A series of antibody mutants modeled against ThiS

The target was the bacterial thiamine biosynthesis protein ThiS: MHITINDSPLELTEDVSLFDVLTRLNHPVQGVAVAVNHTIVPKTAWQTHQLHHGDSVLIFQAIAGG

The starting antibody Fv, numbered sequentially along each of VH and VL, was: VH: QVHLVQSGAEVKKPGASVKVSCKASGYTFTDDEIHWVRQAPGQRLEWMGWIDLELGYTRYSQKFQDRVTITRDTSASTAYMELSSLRSEDTAVYYCALIIYENGKPSAEIWGQGTMVTVSS VL: DIVMTQSPDSLAVSLGERATINCKSSQNLYSFLYKNNLLAWYQQKPGQPPKLLFYWASTRASGVPDRFSGSGSGTDFTLTISSLQAEDVAVYYCHQDGQSPYTFGGGTKVEIK

Folding the sequences together gives this model.
């Protein structure tokens, strides 16, 4: 399964949730917003949102970073 | 003045479980995180897992995945780490560490005093 | 798992002299999201929890004296104590938090010669 995170490709070997990808690769979980295929996924749904082949994940800082 | 106070030293037999508490004072659990790290005598530090305090989400080191459970009690401002099926190589000091975020940036890192867990026959 | 390799295992340095500690990671620690290398340095004295010295390789934590500096990028990182003081006798660890499980180096024990 291939996805992109902020336009960088990532290959995954199994079905994973958005939360698994964000925390496995230490993508920020604090102070960020995440969109999958142009739709915001709230933090309460990260653990249940399953990623599929070709998904585009965009990570934004919700508040200006330091 | 944020402090983490851990529960006292434990002596356990192989096959038992231990549950270490980590109580925060001067701080109310919010959207920060707590990590658990252990150190066997004379050995390097070893990360075990973390918990997101807002929603209680956890991530564990694969090494401990089958034996560790990290929880929190928001009303008591306390996090817990439970390690099951203990063996002698689990003898270590266990630390909790609180990472406080401001504006999405880590602003403080507070460590508990450590809890010695001894596993012996 | 990302393996963190420190060198040397121990280091004896005269008071006022420079101490240099190296850390090498098995994978590149640069994060395009954070625009930083996800590498930290810790100091640990006997019977105490670790104390954070640097995060993002070179960003100084609060209260860390100016004689300490962190540098490096990618896979190669260095902690330098420009003028060793008696209170700097400790074990120093590098730590990566770029990929779970977050791992520590084996430590470098710094002693006074």
């Amino acid at each position: 399964m291939h996805i992109t995170i902020n336009d960088s490709p990532l290959e995954l070997t199994e079905d994973v949730s958005l939360f698994d990808v964000l925390t496995r690769l230490n993508h920020p979980v604090q102070g960020v917003a995440v969109a999958v295929n142009h739709t915001i996924v709230p933090k309460t749904a990260w653990q249940t949102h399953q990623l599929h082949h070709g998904d585009s994940v965009l990570i934004f800082q919700a508040i200006a970073g330091g | 003045q944020v402090h983490l106070v851990q529960s006292g030293a434990e002596v356990k037999k192989p096959g038992a479980s231990v549950k270490v508490s980590c109580k925060a004072s001067g701080y109310t659990f919010t959207d920060d995180e707590i990590h658990w790290v252990r150190q066997a005598p004379g050995q390097r530090l070893e990360w075990m897992g973390w918990i997101d305090l807002e929603l209680g989400y956890t991530r564990y080191s694969q090494k401990f995945q089958d034996r560790v459970t990290i929880t929190r009690d928001t009303s008591a401002s306390t996090a817990y780490m439970e390690l099951s099926s203990l063996r002698s190589e689990d003898t270590a000091v266990y630390y909790c560490a609180l990472i406080i975020y401001e504006n999405g940036k880590p602003s403080a890192e507070i460590w508990g005093q450590g809890t010695m867990v001894t596993v012996s026959s | 798992d990302i393996v963190m390799t420190q060198s040397p295992d121990s280091l004896a340095v005269s008071l006022g002299e420079r101490a240099t500690i190296n850390c090498k990671s098995s994978q590149n620690l640069y994060s395009f999201l954070y625009k930083n290398n996800l590498l930290a340095w810790y100091q640990q004295k006997p019977g105490q929890p670790p104390k954070l010295l640097f995060y993002w390789a070179s960003t100084r934590a609060s209260g860390v004296p100016d004689r300490f500096s962190g540098s490096g990028s990618g896979t190669d990182f260095t902690l330098t104590i420009s003028s060793l003081q008696a209170e700097d006798v400790a074990v120093y660890y590098c730590h990566q938090d770029g990929q779970s499980p977050y791992t520590f180096g084996g430590g470098t024990k710094v002693e006074i010669k």

All structures and outcomes here were computed rather than measured, so every statement about binding is a prediction drawn from a modeled interface.

The first mutant changed VH tyrosine 101 to phenylalanine and VH asparagine 103 to tyrosine, both in CDR-H3, and VL serine 100 to leucine in CDR-L3. VH Tyr101 had packed against target Gln30, while VH Asn103 had only grazed target Ile63 and Gly65, and VL Ser100 target Thr23 and Arg24. The calculation favored this mutant over the starting design, and it became the current lead. VH Phe101 kept the Gln30 contact without a hydroxyl. VH Tyr103 packed on target Ala64 and made a backbone hydrogen bond with Gln61, and VL Leu100 packed on Thr23 and Arg24, forming a backbone-to-backbone bond with the latter. Target Gln30 also lost a bond to VH Asp31 and gained one to VH Glu33. Larger side chains probably turned marginal contacts into useful ones, although no single mutation could be credited.

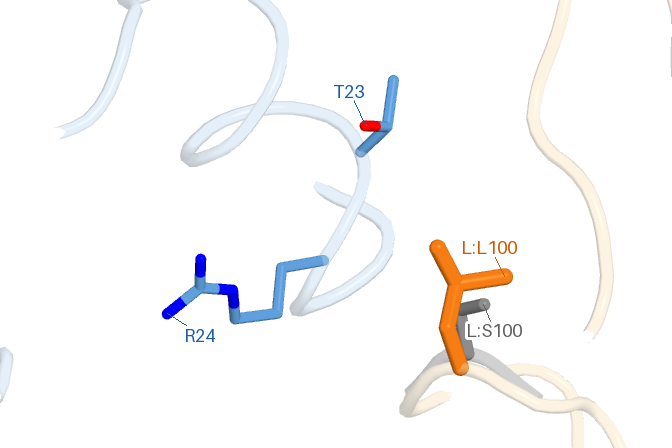
VL serine 100 to leucine beside target Thr23 and Arg24, with the old side chain in gray, the new one in orange and target residues in blue. Each close-up shows one of several predicted models, with close polar atoms joined by dashes; the description keeps to bonds found in a majority of the models.

The second mutant changed VH glutamate 54 to threonine in CDR-H2 and VL tyrosine 102 to asparagine in CDR-L3. VH Glu54 had formed a salt bridge with target Lys43, and VL Tyr102 had both packed against and hydrogen-bonded to target Asn26. By the model, this pair was far less likely to bind than the current lead, and no reliable complex emerged. Threonine lacks the charge for a salt bridge and asparagine lacks the reach and flat face of tyrosine, so either loss, or both, may have been responsible.

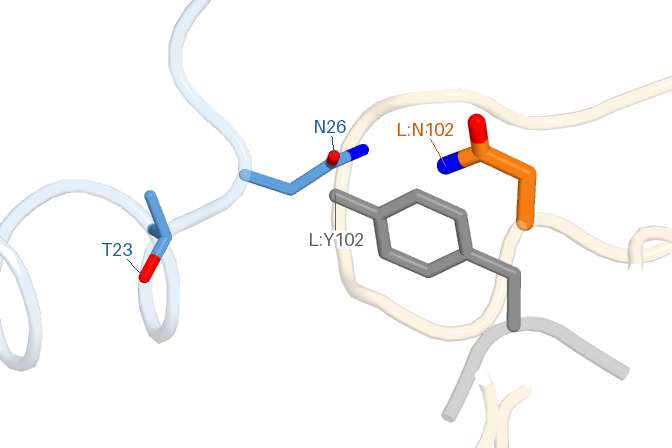
VL tyrosine 102 to asparagine, shown with target Thr23 and Asn26.

The third mutant combined VH aspartate 32 to threonine with VL leucine 33 to phenylalanine, tyrosine 34 to leucine and aspartate 97 to valine. VH Asp32, in CDR-H1, had brushed target Gln30. In CDR-L1, Leu33 had packed on target His27 and Pro28, and Tyr34 had rested on Pro28 while bonding to the Asn26 backbone. VL Asp97 had made a backbone hydrogen bond with that same asparagine. The combination was strongly disfavored by the calculation and could not be placed with confidence. Reshaping so much of the surface that held one target loop may have spoiled the fit.

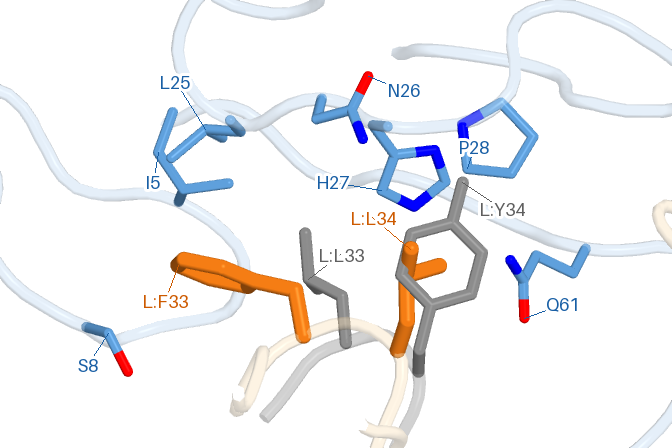
VL leucine 33 to phenylalanine and tyrosine 34 to leucine, with target residues including Asn26, His27 and Pro28.

The fourth mutant carried only VH tyrosine 57 to phenylalanine, in CDR-H2. The tyrosine had packed against target Phe19, Lys43 and Gln47 and hydrogen-bonded to the backbone at Lys43 and Thr44. The model judged the mutant less likely to bind than the current lead and found no dependable pose. Since only a hydroxyl had been removed, its bonds to the target backbone probably helped anchor the ring in this setting.

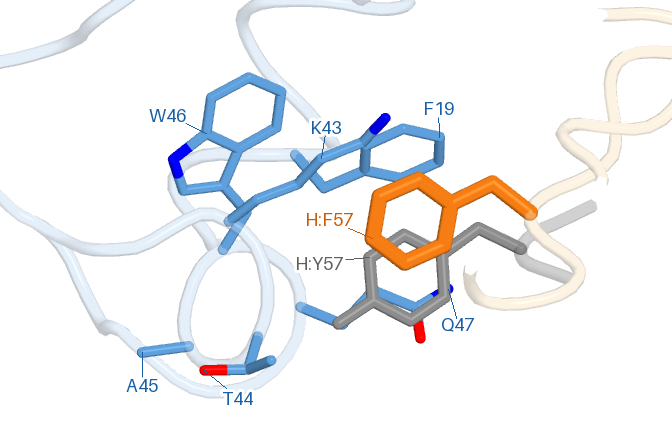
VH tyrosine 57 to phenylalanine among target Phe19, Lys43, Thr44 and Gln47.

In the fifth mutant, VH arginine 59 to tyrosine accompanied VL tyrosine 34 to histidine, leucine 38 to valine and glycine 98 to serine. VH Arg59, in CDR-H2, had packed on target Phe19 and Thr23, formed a salt bridge with Asp20, and hydrogen-bonded to Thr23 and the Asp20 backbone. VL Tyr34 had held target Asn26 and Pro28, whereas VL Leu38 had only skimmed Asn26, and VL Gly98 the stretch from Arg24 to Asn26. The calculation heavily disfavored the result, leaving its placement uncertain. Loss of the arginine was a plausible cause, since tyrosine cannot reproduce its charge or its spread of hydrogen-bond donors, but the VL mutations could also have contributed.

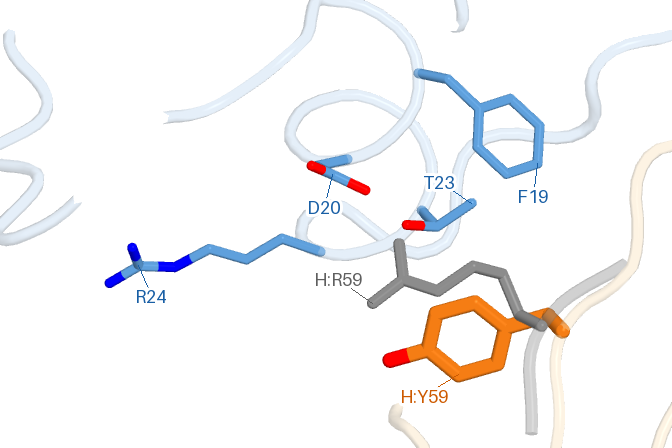
VH arginine 59 to tyrosine, shown with target Phe19, Asp20, Thr23 and Arg24.

The sixth mutant changed VH tyrosine 57 to serine, VL tyrosine 34 to phenylalanine and VL leucine 38 to valine. VH Tyr57 had lain against target Phe19, Lys43 and Gln47, VL Tyr34 against target Asn26 and Pro28, and VL Leu38 loosely beside Asn26. Binding was much less likely by the model, which gave no trustworthy structure. Serine retains a hydroxyl but is probably too short to reach the same backbone partners, and it gives up the ring's packing as well.

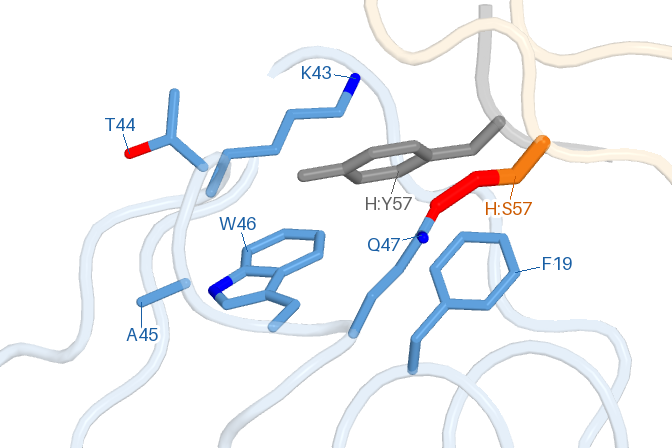
VH tyrosine 57 to serine, with target Phe19, Lys43, Thr44 and Gln47.

The seventh mutant brought together VH aspartate 52 to threonine, tyrosine 57 to leucine and glycine 104 to tyrosine, plus VL aspartate 97 to leucine. VH Asp52 had linked target Gln30 and Lys43 through a hydrogen bond and a salt bridge, and VH Tyr57 had also engaged Lys43. VH Gly104, in CDR-H3, had lightly touched target Gln30 and Gly31, and VL Asp97 had bonded to target Asn26. This set was disfavored by a wide margin, with no convincing pose, so the first mutant remained the current lead. Removing both a charge and a ring near target Lys43 may have undone that part of the interface.

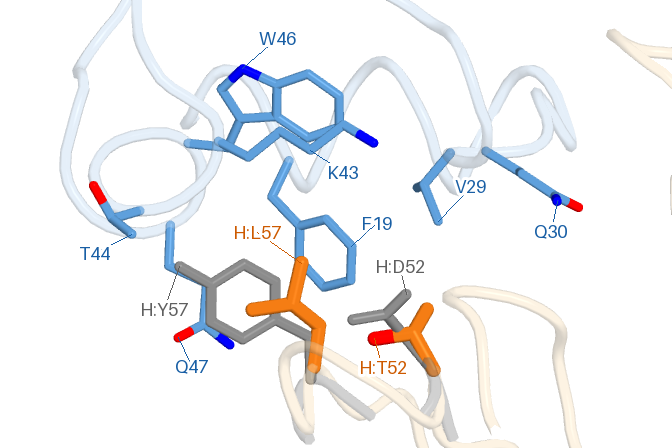
VH tyrosine 57 to leucine and aspartate 52 to threonine, near target Phe19, Gln30 and Lys43.

The eighth mutant changed VH leucine 55 to tyrosine and tyrosine 57 to phenylalanine in CDR-H2, and VL serine 31 to tyrosine and tyrosine 34 to asparagine in CDR-L1. VH Leu55 had packed on target Lys43 and Thr44, where VH Tyr57 made its backbone bonds. VL Ser31 had no stable contact, and VL Tyr34 had held target Asn26 and Pro28. The calculation favored the mutant, which took over as the current lead.

The antibody settled into a shifted pose. VH Tyr55 covered target Lys43 and Thr44, and VH Phe57 packed on Phe19, Val29, Lys43, Trp46 and Gln47. VL Tyr31 packed against and hydrogen-bonded to target His27, while VL Asn34 barely reached Pro28. VH Arg59 gained bonds to the target backbone at Leu22 and His27, VH Trp50 moved from target Phe19 and Thr23 to Val29, and VH Asp52 lost its salt bridge. Phenylalanine at VH 57 had been disfavored alone, so the accompanying mutations probably allowed an arrangement in which nonpolar packing made up for the missing hydroxyl.

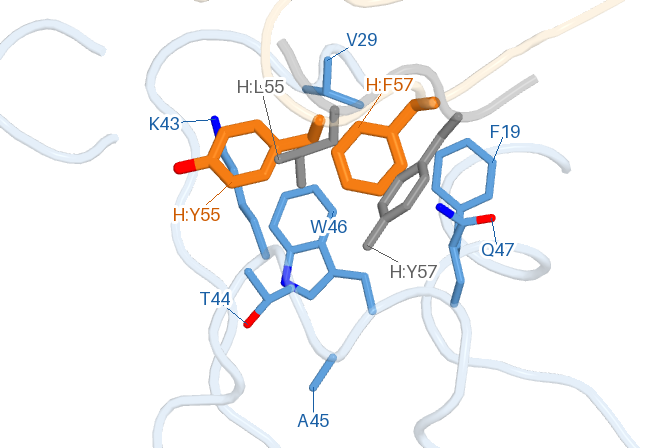
VH tyrosine 57 to phenylalanine and leucine 55 to tyrosine, with target Phe19, Val29, Lys43, Thr44, Trp46 and Gln47.

The ninth mutant changed VH glutamate 102 to tyrosine, at a CDR-H3 position with no lasting target contact. The calculation was essentially indifferent, and the mutation was not carried forward. The tyrosine found no steady partner either, which probably explained why exchanging a charge for a ring mattered so little.

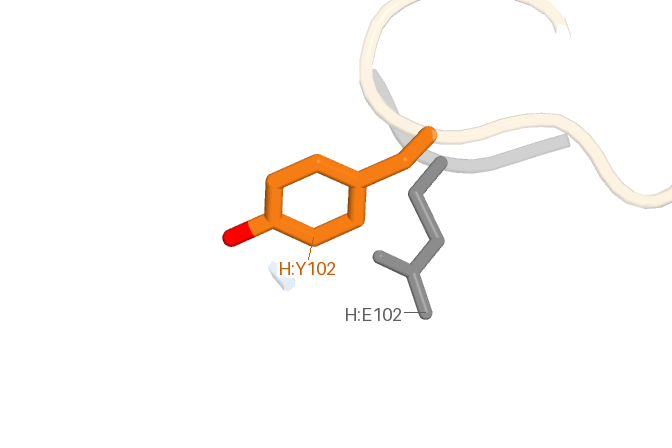
VH glutamate 102 to tyrosine, with no target residue near enough to be drawn.

The tenth mutant paired VH phenylalanine 57 to methionine with VH arginine 59 to tryptophan. Phe57 had occupied the patch around target Phe19, Val29 and Trp46, and Arg59 had bonded to target Thr23 and the backbone of Leu22 and His27. The model found the pair far less likely to bind and could not settle on a pose. Flexible methionine may have filled the patch poorly, and a rigid indole with a lone donor was unlikely to replace the arginine's network.

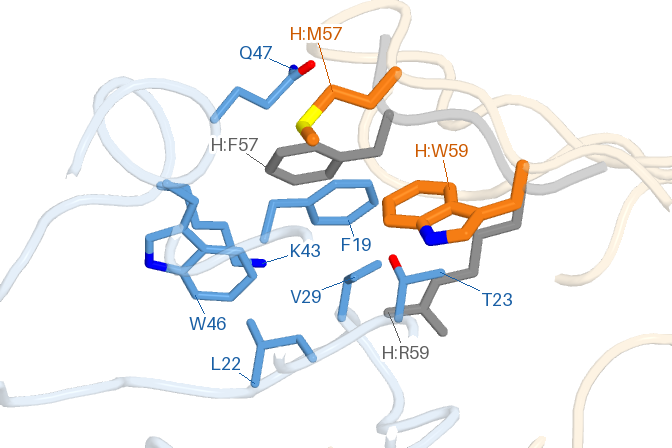
VH arginine 59 to tryptophan and phenylalanine 57 to methionine, overlaid on the earlier design's pose with target Phe19, Leu22, Thr23, Val29 and Trp46.

The eleventh mutant changed VH isoleucine 99 to threonine in CDR-H3 and VL leucine 38 to tyrosine in CDR-L1. Neither original residue had a steady contact with the target in the current lead. The mutant was more likely to bind, by the model, and both mutations were kept. VH Thr99 still made no stable contact, and VL Tyr38 just reached target Pro28. So light a touch did not explain the gain, which may have come from support of the binding loops.

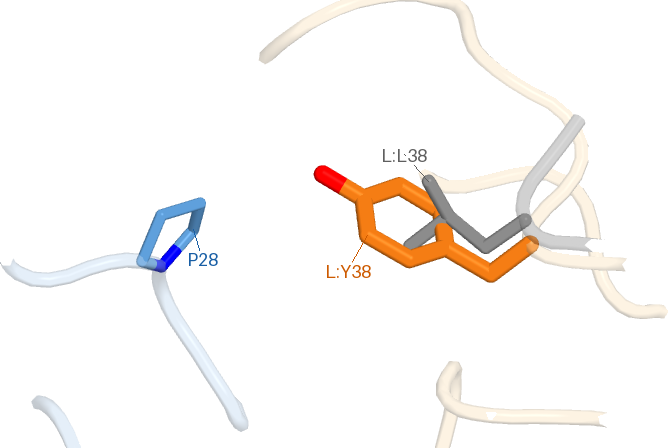
VL leucine 38 to tyrosine beside target Pro28.

The twelfth mutant carried VH glycine 104 to aspartate alone, where the glycine had by then only grazed target Gln61. Favored by the calculation, it became the current lead. VH Asp104 lay at the edge of target Gln30, Gly31 and Gln61 without a defined hydrogen bond. A small polar side chain may have suited these surroundings or restrained CDR-H3, but the contacts left the reason open.

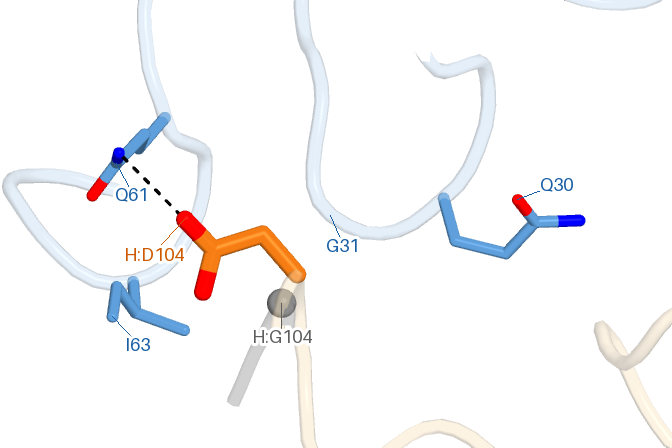
VH glycine 104 to aspartate, with target Gln30, Gly31, Gln61 and Ile63.

The thirteenth mutant changed VH phenylalanine 57 to leucine and phenylalanine 101 to methionine, together with VL tyrosine 38 to threonine and tyrosine 102 to isoleucine. The VH rings had packed on the target's Phe19 patch and Gln30, respectively. VL Tyr38 had brushed target Pro28, and VL Tyr102 had packed on and bonded to target Asn26. The calculation strongly disfavored the mutant. VH Leu57 no longer reached target Val29 or Trp46, VL Ile102 scarcely met Asn26, and VL Thr38 lost contact, although VH Met101 stayed on Gln30. Elsewhere, VH Glu33 released target Gln30 and VH Asp31 lost a salt bridge with Lys43. New contacts from VH Asp32, VH Trp50 and VL Tyr31 apparently did not offset the lost packing and bonds.

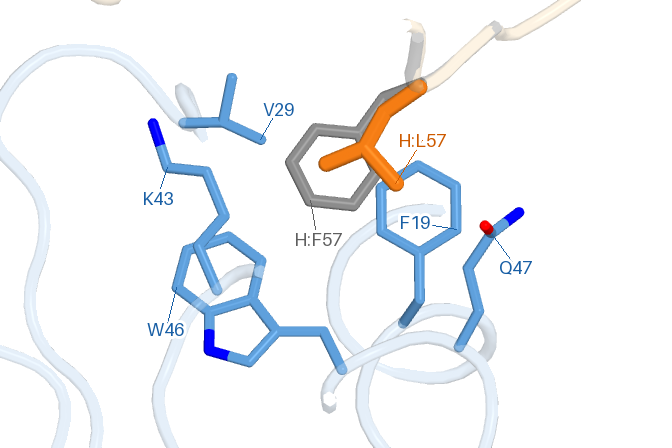
VH phenylalanine 57 to leucine, with target Phe19, Val29, Lys43, Trp46 and Gln47.

The fourteenth mutant joined VH arginine 59 to leucine with VL leucine 100 to asparagine. VH Arg59 had packed on target Phe19, Thr23 and Asn26, bonding to the latter two and to the backbone of Leu22 and His27, whereas VL Leu100 now only skirted Thr23 and Asn26. By the model, the mutant was much less likely to bind, and its position on the target was unresolved. A leucine side chain can make none of those hydrogen bonds, so the VH mutation was the likelier cause.

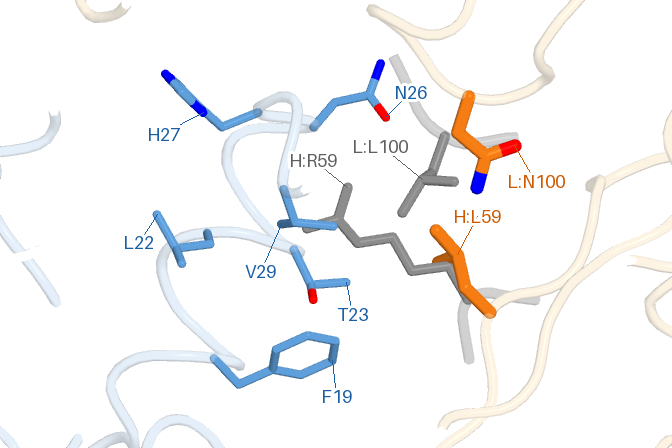
VH arginine 59 to leucine and VL leucine 100 to asparagine, with target Phe19, Leu22, Thr23, Asn26 and His27.

The fifteenth mutant changed VH phenylalanine 101 to arginine and VL tyrosine 38 to methionine. The phenylalanine had packed on target Gln30, and the tyrosine had lightly met target Pro28. This pair was sharply disfavored by the calculation. VH Arg101 still packed on Gln30, but VL Met38 made no steady contact. VH Asp31 lost its salt bridge to target Lys43, VH Glu33 its packing on Gln30, and VH Arg59 its bond to Asn26. These scattered losses suggested that one or both rings had helped hold the surrounding interface in place.

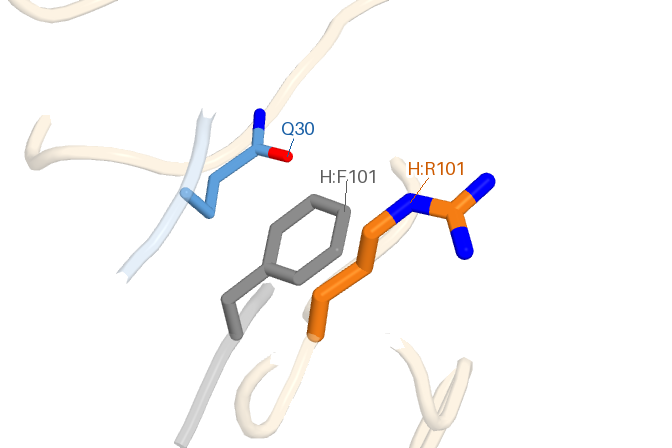
VH phenylalanine 101 to arginine beside target Gln30.

The twelfth mutant was the best overall, with a confidently modeled interface, and the calculation favored it greatly over the starting design. It carried Tyr55, Phe57, Thr99, Phe101, Tyr103 and Asp104 in VH, and Tyr31, Asn34, Tyr38 and Leu100 in VL.

Its sequence was: VH: QVHLVQSGAEVKKPGASVKVSCKASGYTFTDDEIHWVRQAPGQRLEWMGWIDLEYGFTRYSQKFQDRVTITRDTSASTAYMELSSLRSEDTAVYYCALTIFEYDKPSAEIWGQGTMVTVSS VL: DIVMTQSPDSLAVSLGERATINCKSSQNLYYFLNKNNYLAWYQQKPGQPPKLLFYWASTRASGVPDRFSGSGSGTDFTLTISSLQAEDVAVYYCHQDGQLPYTFGGGTKVEIK

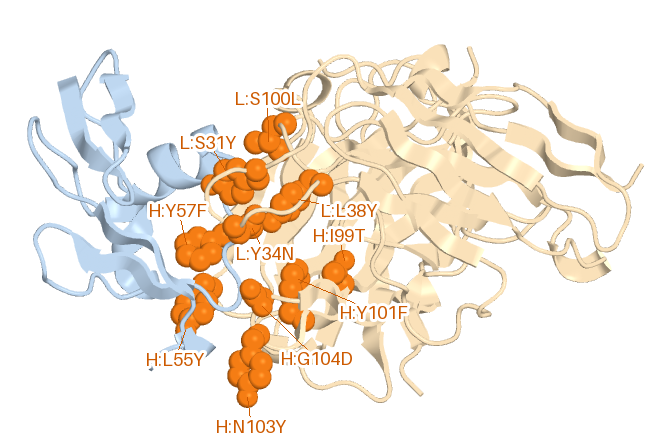
The whole final complex, with the target in pale blue, the antibody in pale orange and side chains that differ from the start as orange spheres.

Taken together, the predictions favored aromatic packing framed by polar contacts. The target patch of Phe19, Val29 and Trp46 suited a ring at VH 57, with phenylalanine favored only alongside the mutations that shifted the pose. VH Trp50 shared target Val29, and VH Tyr55 and Asp31 met Lys43 with a ring and a negative charge. Target Leu22, Thr23, Asn26 and His27 suited the long, donor-rich VH Arg59, while VL Tyr102 and Tyr31 offered both packing and hydrogen bonds to Asn26 and His27. Target Gln30 was held by VH Phe101 and the acidic Glu33 and Asp52, with the favored Asp104 nearby.

The predictions argued against replacing VH Arg59, placing nonaromatic residues at VH 57, VH 101 or VL 102, or removing VL Tyr38, although all of these were tested only in combinations. Adding a ring where it could not reach the target, as at VH 102, brought no predicted benefit.